# A nanobody against a helical face of a Streptomyces isomerase

The site on Streptomyces 5-carboxymethyl-2-hydroxymuconate delta isomerase mixes small and nonpolar helix residues with arginines and glutamates. A binder must cover the nonpolar surface without burying unpaired charges. All structures and binding outcomes here come from computation, not experiment.

Target sequence: MPHITVDCTAQVRDRLTRRAFTERLNALVVGAVDSAGTCKIFLRAATETFVVGGSGGGAFVHVDIGLLAGRTEEQKGRLSEAVLSLLDELLGADGGGEPVLSVEVRDLAPSYRLSRGGRRMSLPVPAGAVG

Starting nanobody: QVQLQESGGGLVQAGGSLRLSCAASGSTPDIFMMGWYRQAPGKLRELVAAIYRNDLITYADSVKGRFTISRDNAKNTVYLQMNSLKAEDTAVYYCNAHEFTPKGVLKYWGQGTQVTVSS

Structure prediction before any mutation:
Amino acid sequence: MPHITVDCTAQVRDRLTRRAFTERLNALVVGAVDSAGTCKIFLRAATETFVVGGSGGGAFVHVDIGLLAGRTEEQKGRLSEAVLSLLDELLGADGGGEPVLSVEVRDLAPSYRLSRGGRRMSLPVPAGAVG
Amino acid sequence: QVQLQESGGGLVQAGGSLRLSCAASGSTPDIFMMGWYRQAPGKLRELVAAIYRNDLITYADSVKGRFTISRDNAKNTVYLQMNSLKAEDTAVYYCNAHEFTPKGVLKYWGQGTQVTVSS
């Protein structure tokens, strides 16, 4: 189950939620990683923010996507670009300014555990984690 | 290179139905999304419906319950069944596909098909 954190300013959160951002992000990520599951998405708006050199009041979005290990850096990078493309669509040319956009896809730590429906899920142990 | 060919647009009375089709040609195993956007005069192009390669589906709120996207796996074709049409559904409807590339995502667009809903 992908673990996704979205950090943004409150202005950007409001723009995204009006366009069904979390539903679209879920469908994009689950579809891109060819998973039958759903994502855990945490949409968090900071109460105070600062972006050095940013015009327009320091607006930003950062999306962090944690996946089980096993994908190449190319596969993770193209997923980052797909999510950036979604953000461009939702935030571009809508009159709200130009927020700083960033996306990272990373492997979940070998310590990651998942419980779902009261059952501990079996997860593969990455080869580098044991040896 | 992917080519998208749309069909099924036209004039229909309010409350009526239309079915749009979009056939994708070309060899591209890395298409991960196909869908429909629409653009009415004076408005921005908006997503209507999308289907992802594991059959996850996203709809715009304005069409939920009235429109259905589906896919024919054998024909590389997606369909948009549009029921209970309203005047505000009048727009040019564009088929769209997203493909992973080594550098990111490439988007393909059809030429568009006009849907006009009369009262």

Residues are numbered sequentially along each chain, not by an antibody scheme. Every change is made in the nanobody, on the current lead, which at first is the starting design.

## Aromatic residues of CDR2 and CDR3

The first variant combines Y52F with K103L. Tyr52 in CDR2 lies against target Ala27 and Leu28, while Lys103 in CDR3 grazes target Glu81. Predicted affinity falls sharply, and no reliable complex emerges. The tyrosine hydroxyl may matter, but so may the lost positive charge.

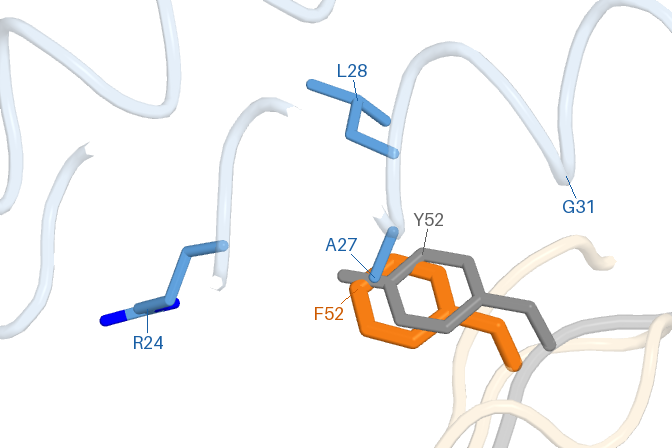
Y52F beside target Arg24, Ala27, Leu28 and Gly31, with the old side chain gray, the new one orange and the target residues blue. In every panel, a dashed line is a polar contact in that particular model; the text follows the consensus of the predictions, so the two can differ.

F100Y adds a hydroxyl to a CDR3 ring that touches target Ala32 and Arg78. The modelled interface improves, and this variant becomes the current lead. Tyr100 keeps only the Arg78 contact, but binder Phe32, Thr58 and Val105 gain contacts with target Ala82, Arg24 and Ser85, respectively. Binder Arg53 loses its hydrogen bonds to the target backbone at Gly31 and Ala32, so the benefit may come from a small shift that broadens packing.

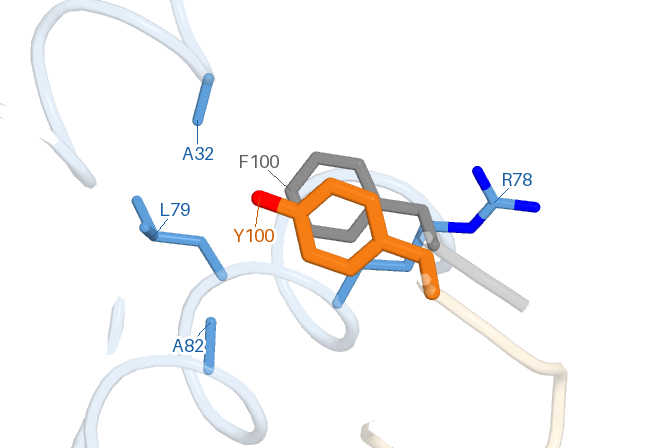
F100Y with target Ala32, Arg78, Leu79 and Ala82.

Y52L and Y100L replace the rings that meet target Ala27 and Leu28 and target Arg78, respectively. The pair comes out far behind in the prediction, without a dependable binding position. Leucine may be too short to stand in for one or both rings.

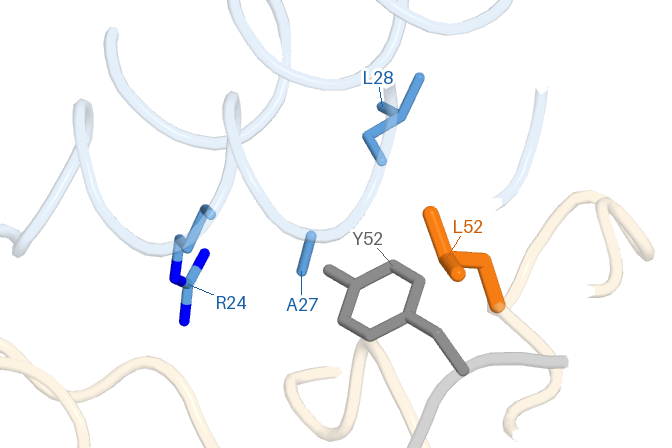
Y52L near target Arg24, Ala27 and Leu28.

## The CDR2 flank and CDR1

L56R and T58V alter Leu56, which rests on target Ala27 and Val30, and Thr58, which meets target Glu23 and Arg24. Together they are predicted to impair binding. Both positions keep their partners, and Arg56 adds hydrogen bonds to the target backbone at Ser35, Ala36 and Gly37, but framework Leu44 leaves target Ala93. The new bonds may not repay the cost of stripping water from arginine.

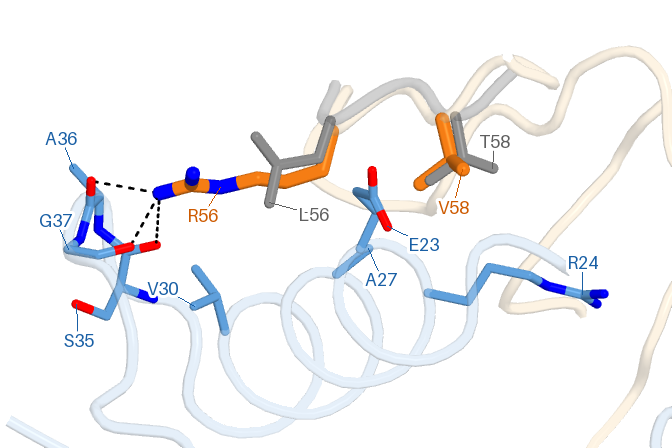
L56R and T58V with target Glu23, Arg24, Ala27, Val30 and Ser35 to Gly37.

F32L shortens a CDR1 side chain lying against target Leu28 and Ala82, while Y100L removes the ring at target Arg78. Predicted affinity is essentially unchanged, and the current lead stays. Both leucines touch target Ala32, Leu32 also touches target Gly31, and binder Arg53 regains its backbone hydrogen bonds. These contacts may compensate for the missing rings.

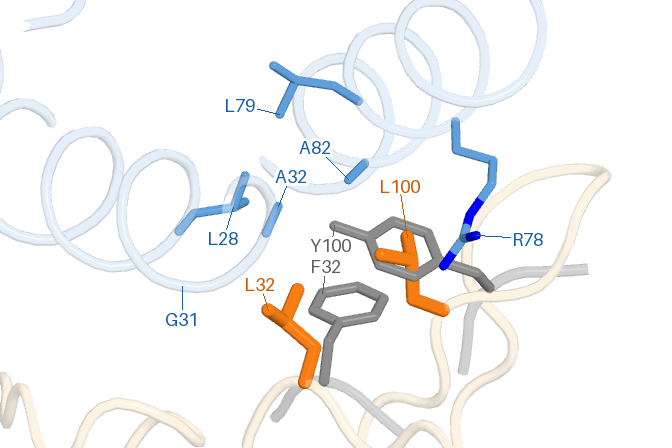
F32L and Y100L among target Leu28, Gly31, Ala32, Arg78 and Ala82.

D30W replaces the CDR1 aspartate that forms a salt bridge with target Arg78, and L56S shrinks the side chain over target Ala27 and Val30. The modelled interface deteriorates severely, leaving the nanobody's placement uncertain. Loss of the charge pair, the nonpolar cover or both could explain this.

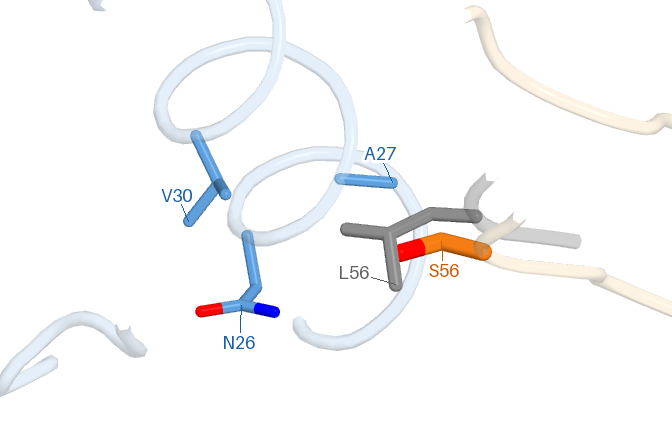
L56S beside target Asn26, Ala27 and Val30.

F32A removes the ring at target Leu28 and Ala82, and T58D puts an acid beside target Glu23 and Arg24. Predicted affinity falls steeply, with no convincing arrangement of the chains. A packing gap and repulsion from Glu23 are both plausible.

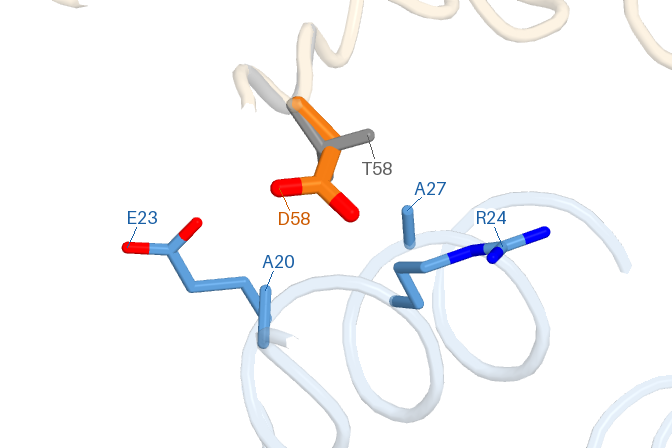
T58D overlaid on the current lead's pose, with target Ala20, Glu23, Arg24 and Ala27.

## The CDR2 turn and CDR3

N54S and Y100S place serines where Asn54 touches target Gly31 and Tyr100 touches target Arg78. This variant comes out well behind in the prediction and cannot be placed reliably. Serine may offer too little packing surface at position 100, although the CDR2 change could contribute.

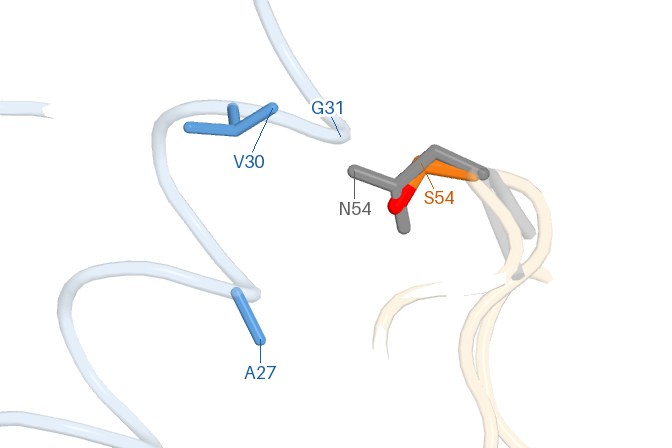
N54S overlaid on the current lead's pose, with target Ala27, Val30 and Gly31.

Y100T exchanges the ring at target Arg78 for threonine, while G104P replaces a glycine that brushes target Glu81. The changes are predicted to impair binding greatly, and the geometry is unresolved. Threonine may lack reach, and proline may distort the loop.

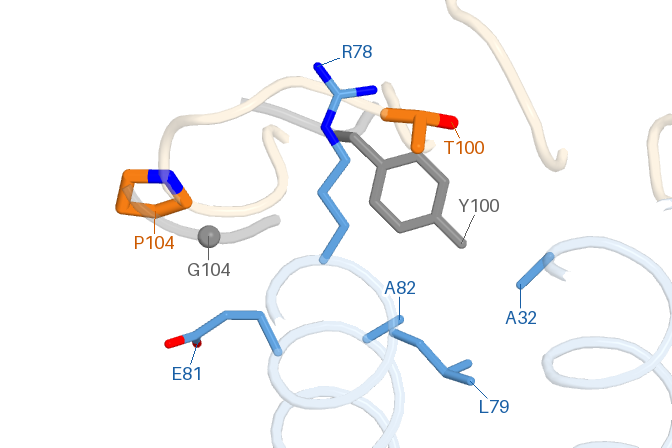
Y100T and G104P overlaid on the current lead's pose, with target Ala32, Arg78, Glu81 and Ala82.

## Polar groups in CDR1 and CDR2

D30S removes the charge paired with target Arg78, and Y52H sets a smaller, more polar ring over target Ala27 and Leu28. The modelled interface deteriorates markedly, and no new contacts can be trusted. Weaker electrostatic attraction or poorer packing could be responsible.

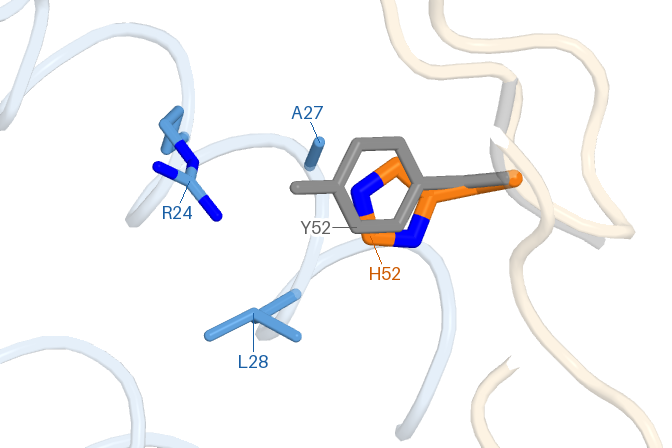
Y52H overlaid on the current lead's pose, with target Arg24, Ala27 and Leu28.

T58D now appears alone, replacing the threonine against target Glu23 and Arg24. Predicted affinity falls sharply, without a credible complex. This change is therefore sufficient for a large loss, probably because repulsion from Glu23 or burial of the carboxylate outweighs any attraction to Arg24.

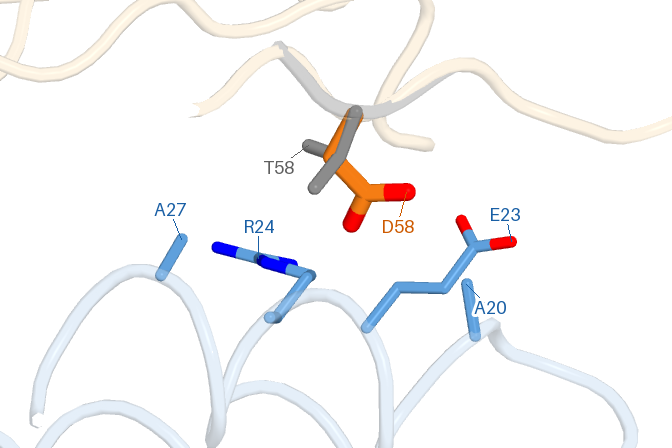
T58D alone, overlaid on the current lead's pose near target Glu23 and Arg24.

N54D introduces an acid at the contact with target Gly31, and T58V removes the hydroxyl near target Glu23 and Arg24. The variant comes out far behind in the prediction, with its orientation unsettled. A charge against the target backbone may be costly, but the pairing does not isolate it.

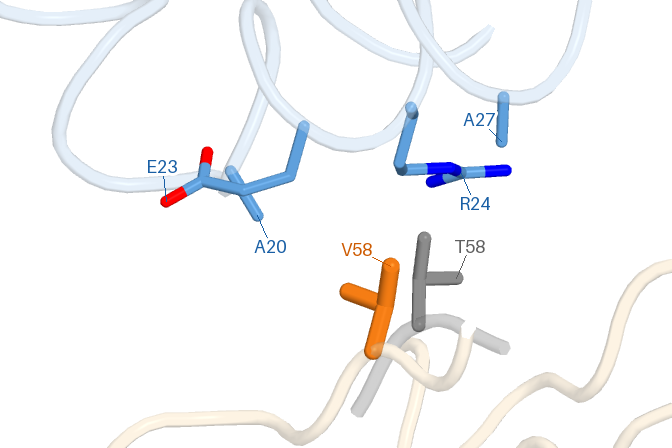
T58V with target Ala20, Glu23, Arg24 and Ala27.

## The surface around target Ala27 and Leu28

F32Y adds a hydroxyl to the ring on target Leu28 and Ala82, and L56I moves the branch of the side chain on target Ala27 and Val30. Predicted affinity rises, and both changes join F100Y in the current lead. Each residue keeps its partners, binder Val105 gains target Glu81, and binder Asn54 leaves target Gly31. A subtly better fit is plausible, though neither change can be credited alone.

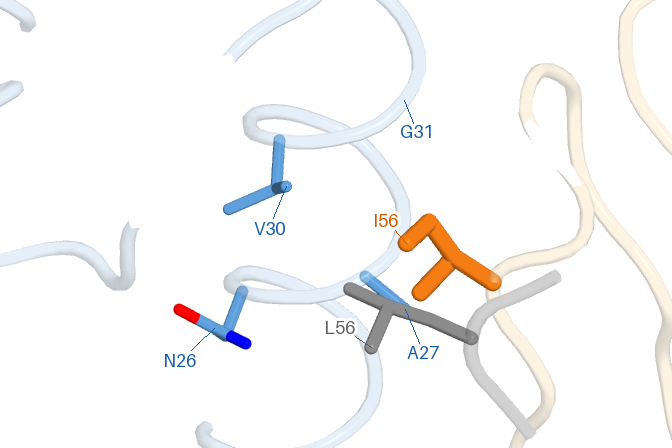
L56I beside target Asn26, Ala27, Val30 and Gly31.

Y52F removes the hydroxyl from the ring on target Ala27 and Leu28, and G104R enlarges the glycine at the edge of target Glu81. The modelled interface deteriorates badly and has no well-defined geometry. Either the hydroxyl or the backbone freedom of glycine may be important.

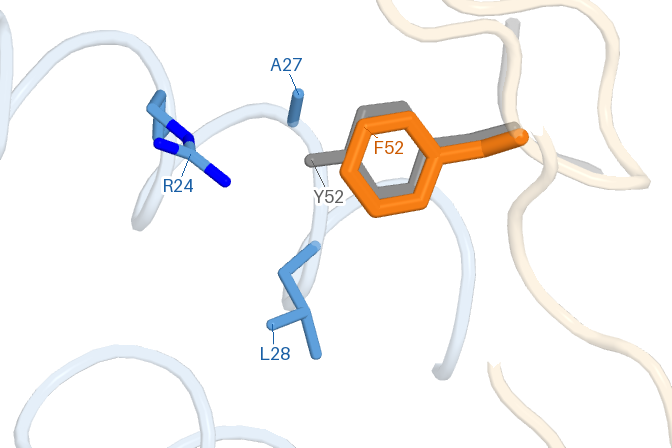
Y52F with target Arg24, Ala27 and Leu28.

Y32N replaces the ring on target Leu28 and Ala82, and Y100L the ring on target Arg78. The combination is predicted to impair binding severely, yielding no trustworthy placement. Since Leu100 is tolerated alongside Leu32, the small, polar Asn32 is the likelier cause.

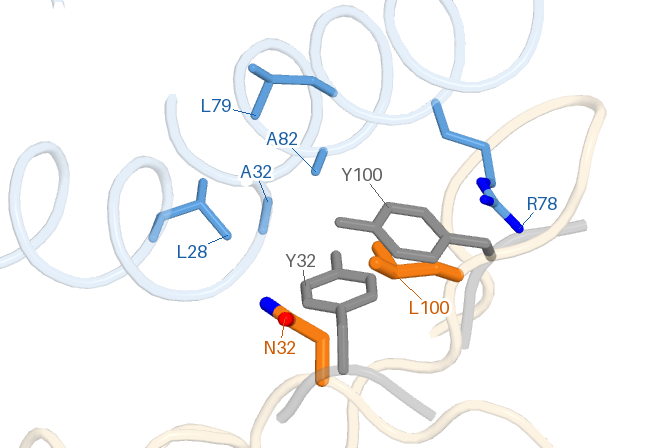
Y100L and Y32N among target Leu28, Ala32, Arg78 and Ala82.

## Side chains along CDR2 and neighboring CDR1

R53E reverses the charge of a CDR2 residue touching target Gly31. Predicted affinity holds about level, and the change is not carried forward. Glu53 keeps the same contact, suggesting that charge matters little here.

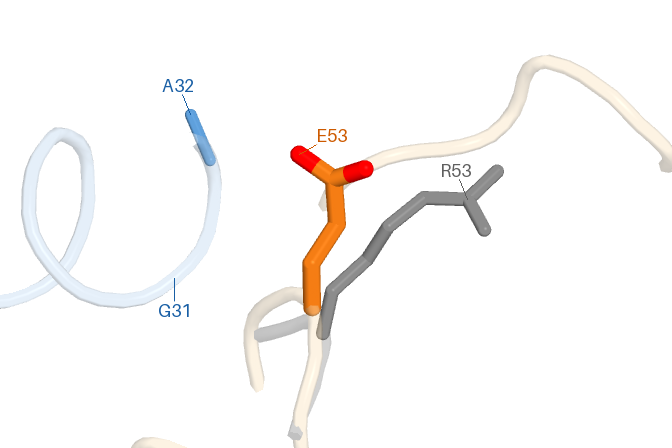
R53E beside target Gly31 and Ala32.

M34R alters a CDR1 residue with no persistent target contact, and T58V alters the threonine now resting on target Arg24. The pair comes out ahead in the prediction and becomes the current lead. Val58 touches target Glu23 and Arg24, binder Tyr52 gains a hydrogen bond to Arg24, and binder Asp61 no longer sits near the like charge of Glu23. Arg34 has no persistent contact either. Because Val58 also occurs in two variants that fall behind, an indirect contribution from Arg34 remains possible.

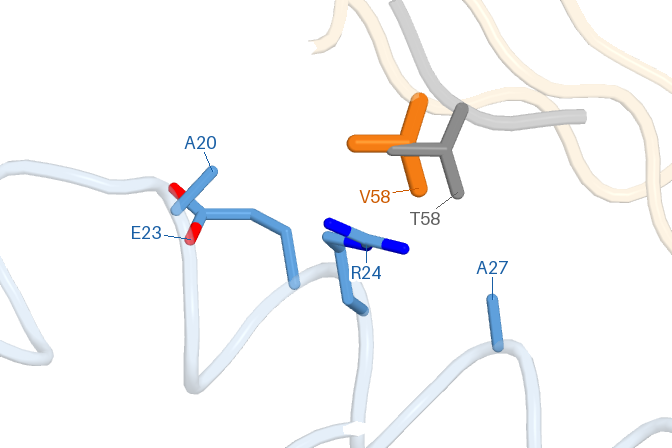
T58V near target Ala20, Glu23, Arg24 and Ala27.

## The whole interface

The best design carries F32Y, M34R, L56I, T58V and F100Y. It comes out far ahead of the start in the prediction, with a confidently modelled interface.

Final nanobody: QVQLQESGGGLVQAGGSLRLSCAASGSTPDIYMRGWYRQAPGKLRELVAAIYRNDIIVYADSVKGRFTISRDNAKNTVYLQMNSLKAEDTAVYYCNAHEYTPKGVLKYWGQGTQVTVSS

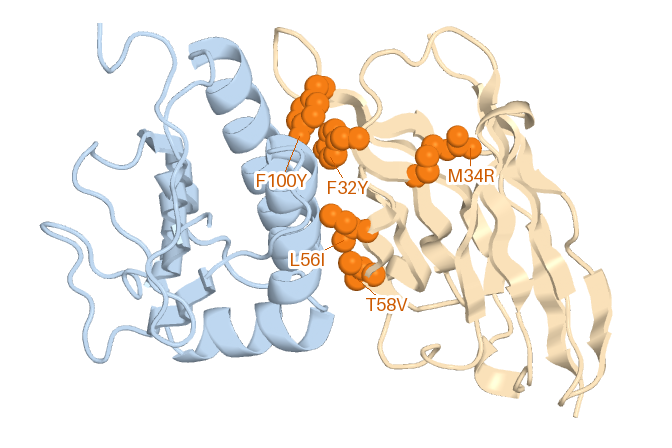
The final complex, with the target pale blue, the binder pale orange and side chains that differ from the start as orange spheres.

The predictions favor aromatic and branched nonpolar side chains over the target's helices: Tyr32 on target Leu28 and Ala82, Tyr52 on Ala27 and Leu28, Tyr100 on Arg78 and Ala82, and Ile56 on Ala27 and Val30. Binder position 58 suits a small neutral residue such as valine or threonine. Polar contacts border this core, with binder Asp30 pairing with target Arg78, binder Tyr37 bonding to target Arg24 and Glu89, and binder Lys107 engaging target Ser85 and Glu89. Binder position 53 tolerates either charge.

The clearest thing to avoid is aspartate at binder position 58. On the weaker evidence of paired changes, the predictions also disfavor replacing Asp30, Tyr52, Asn54 or Gly104, placing small polar residues at positions 32, 56 or 100, and putting arginine at position 56.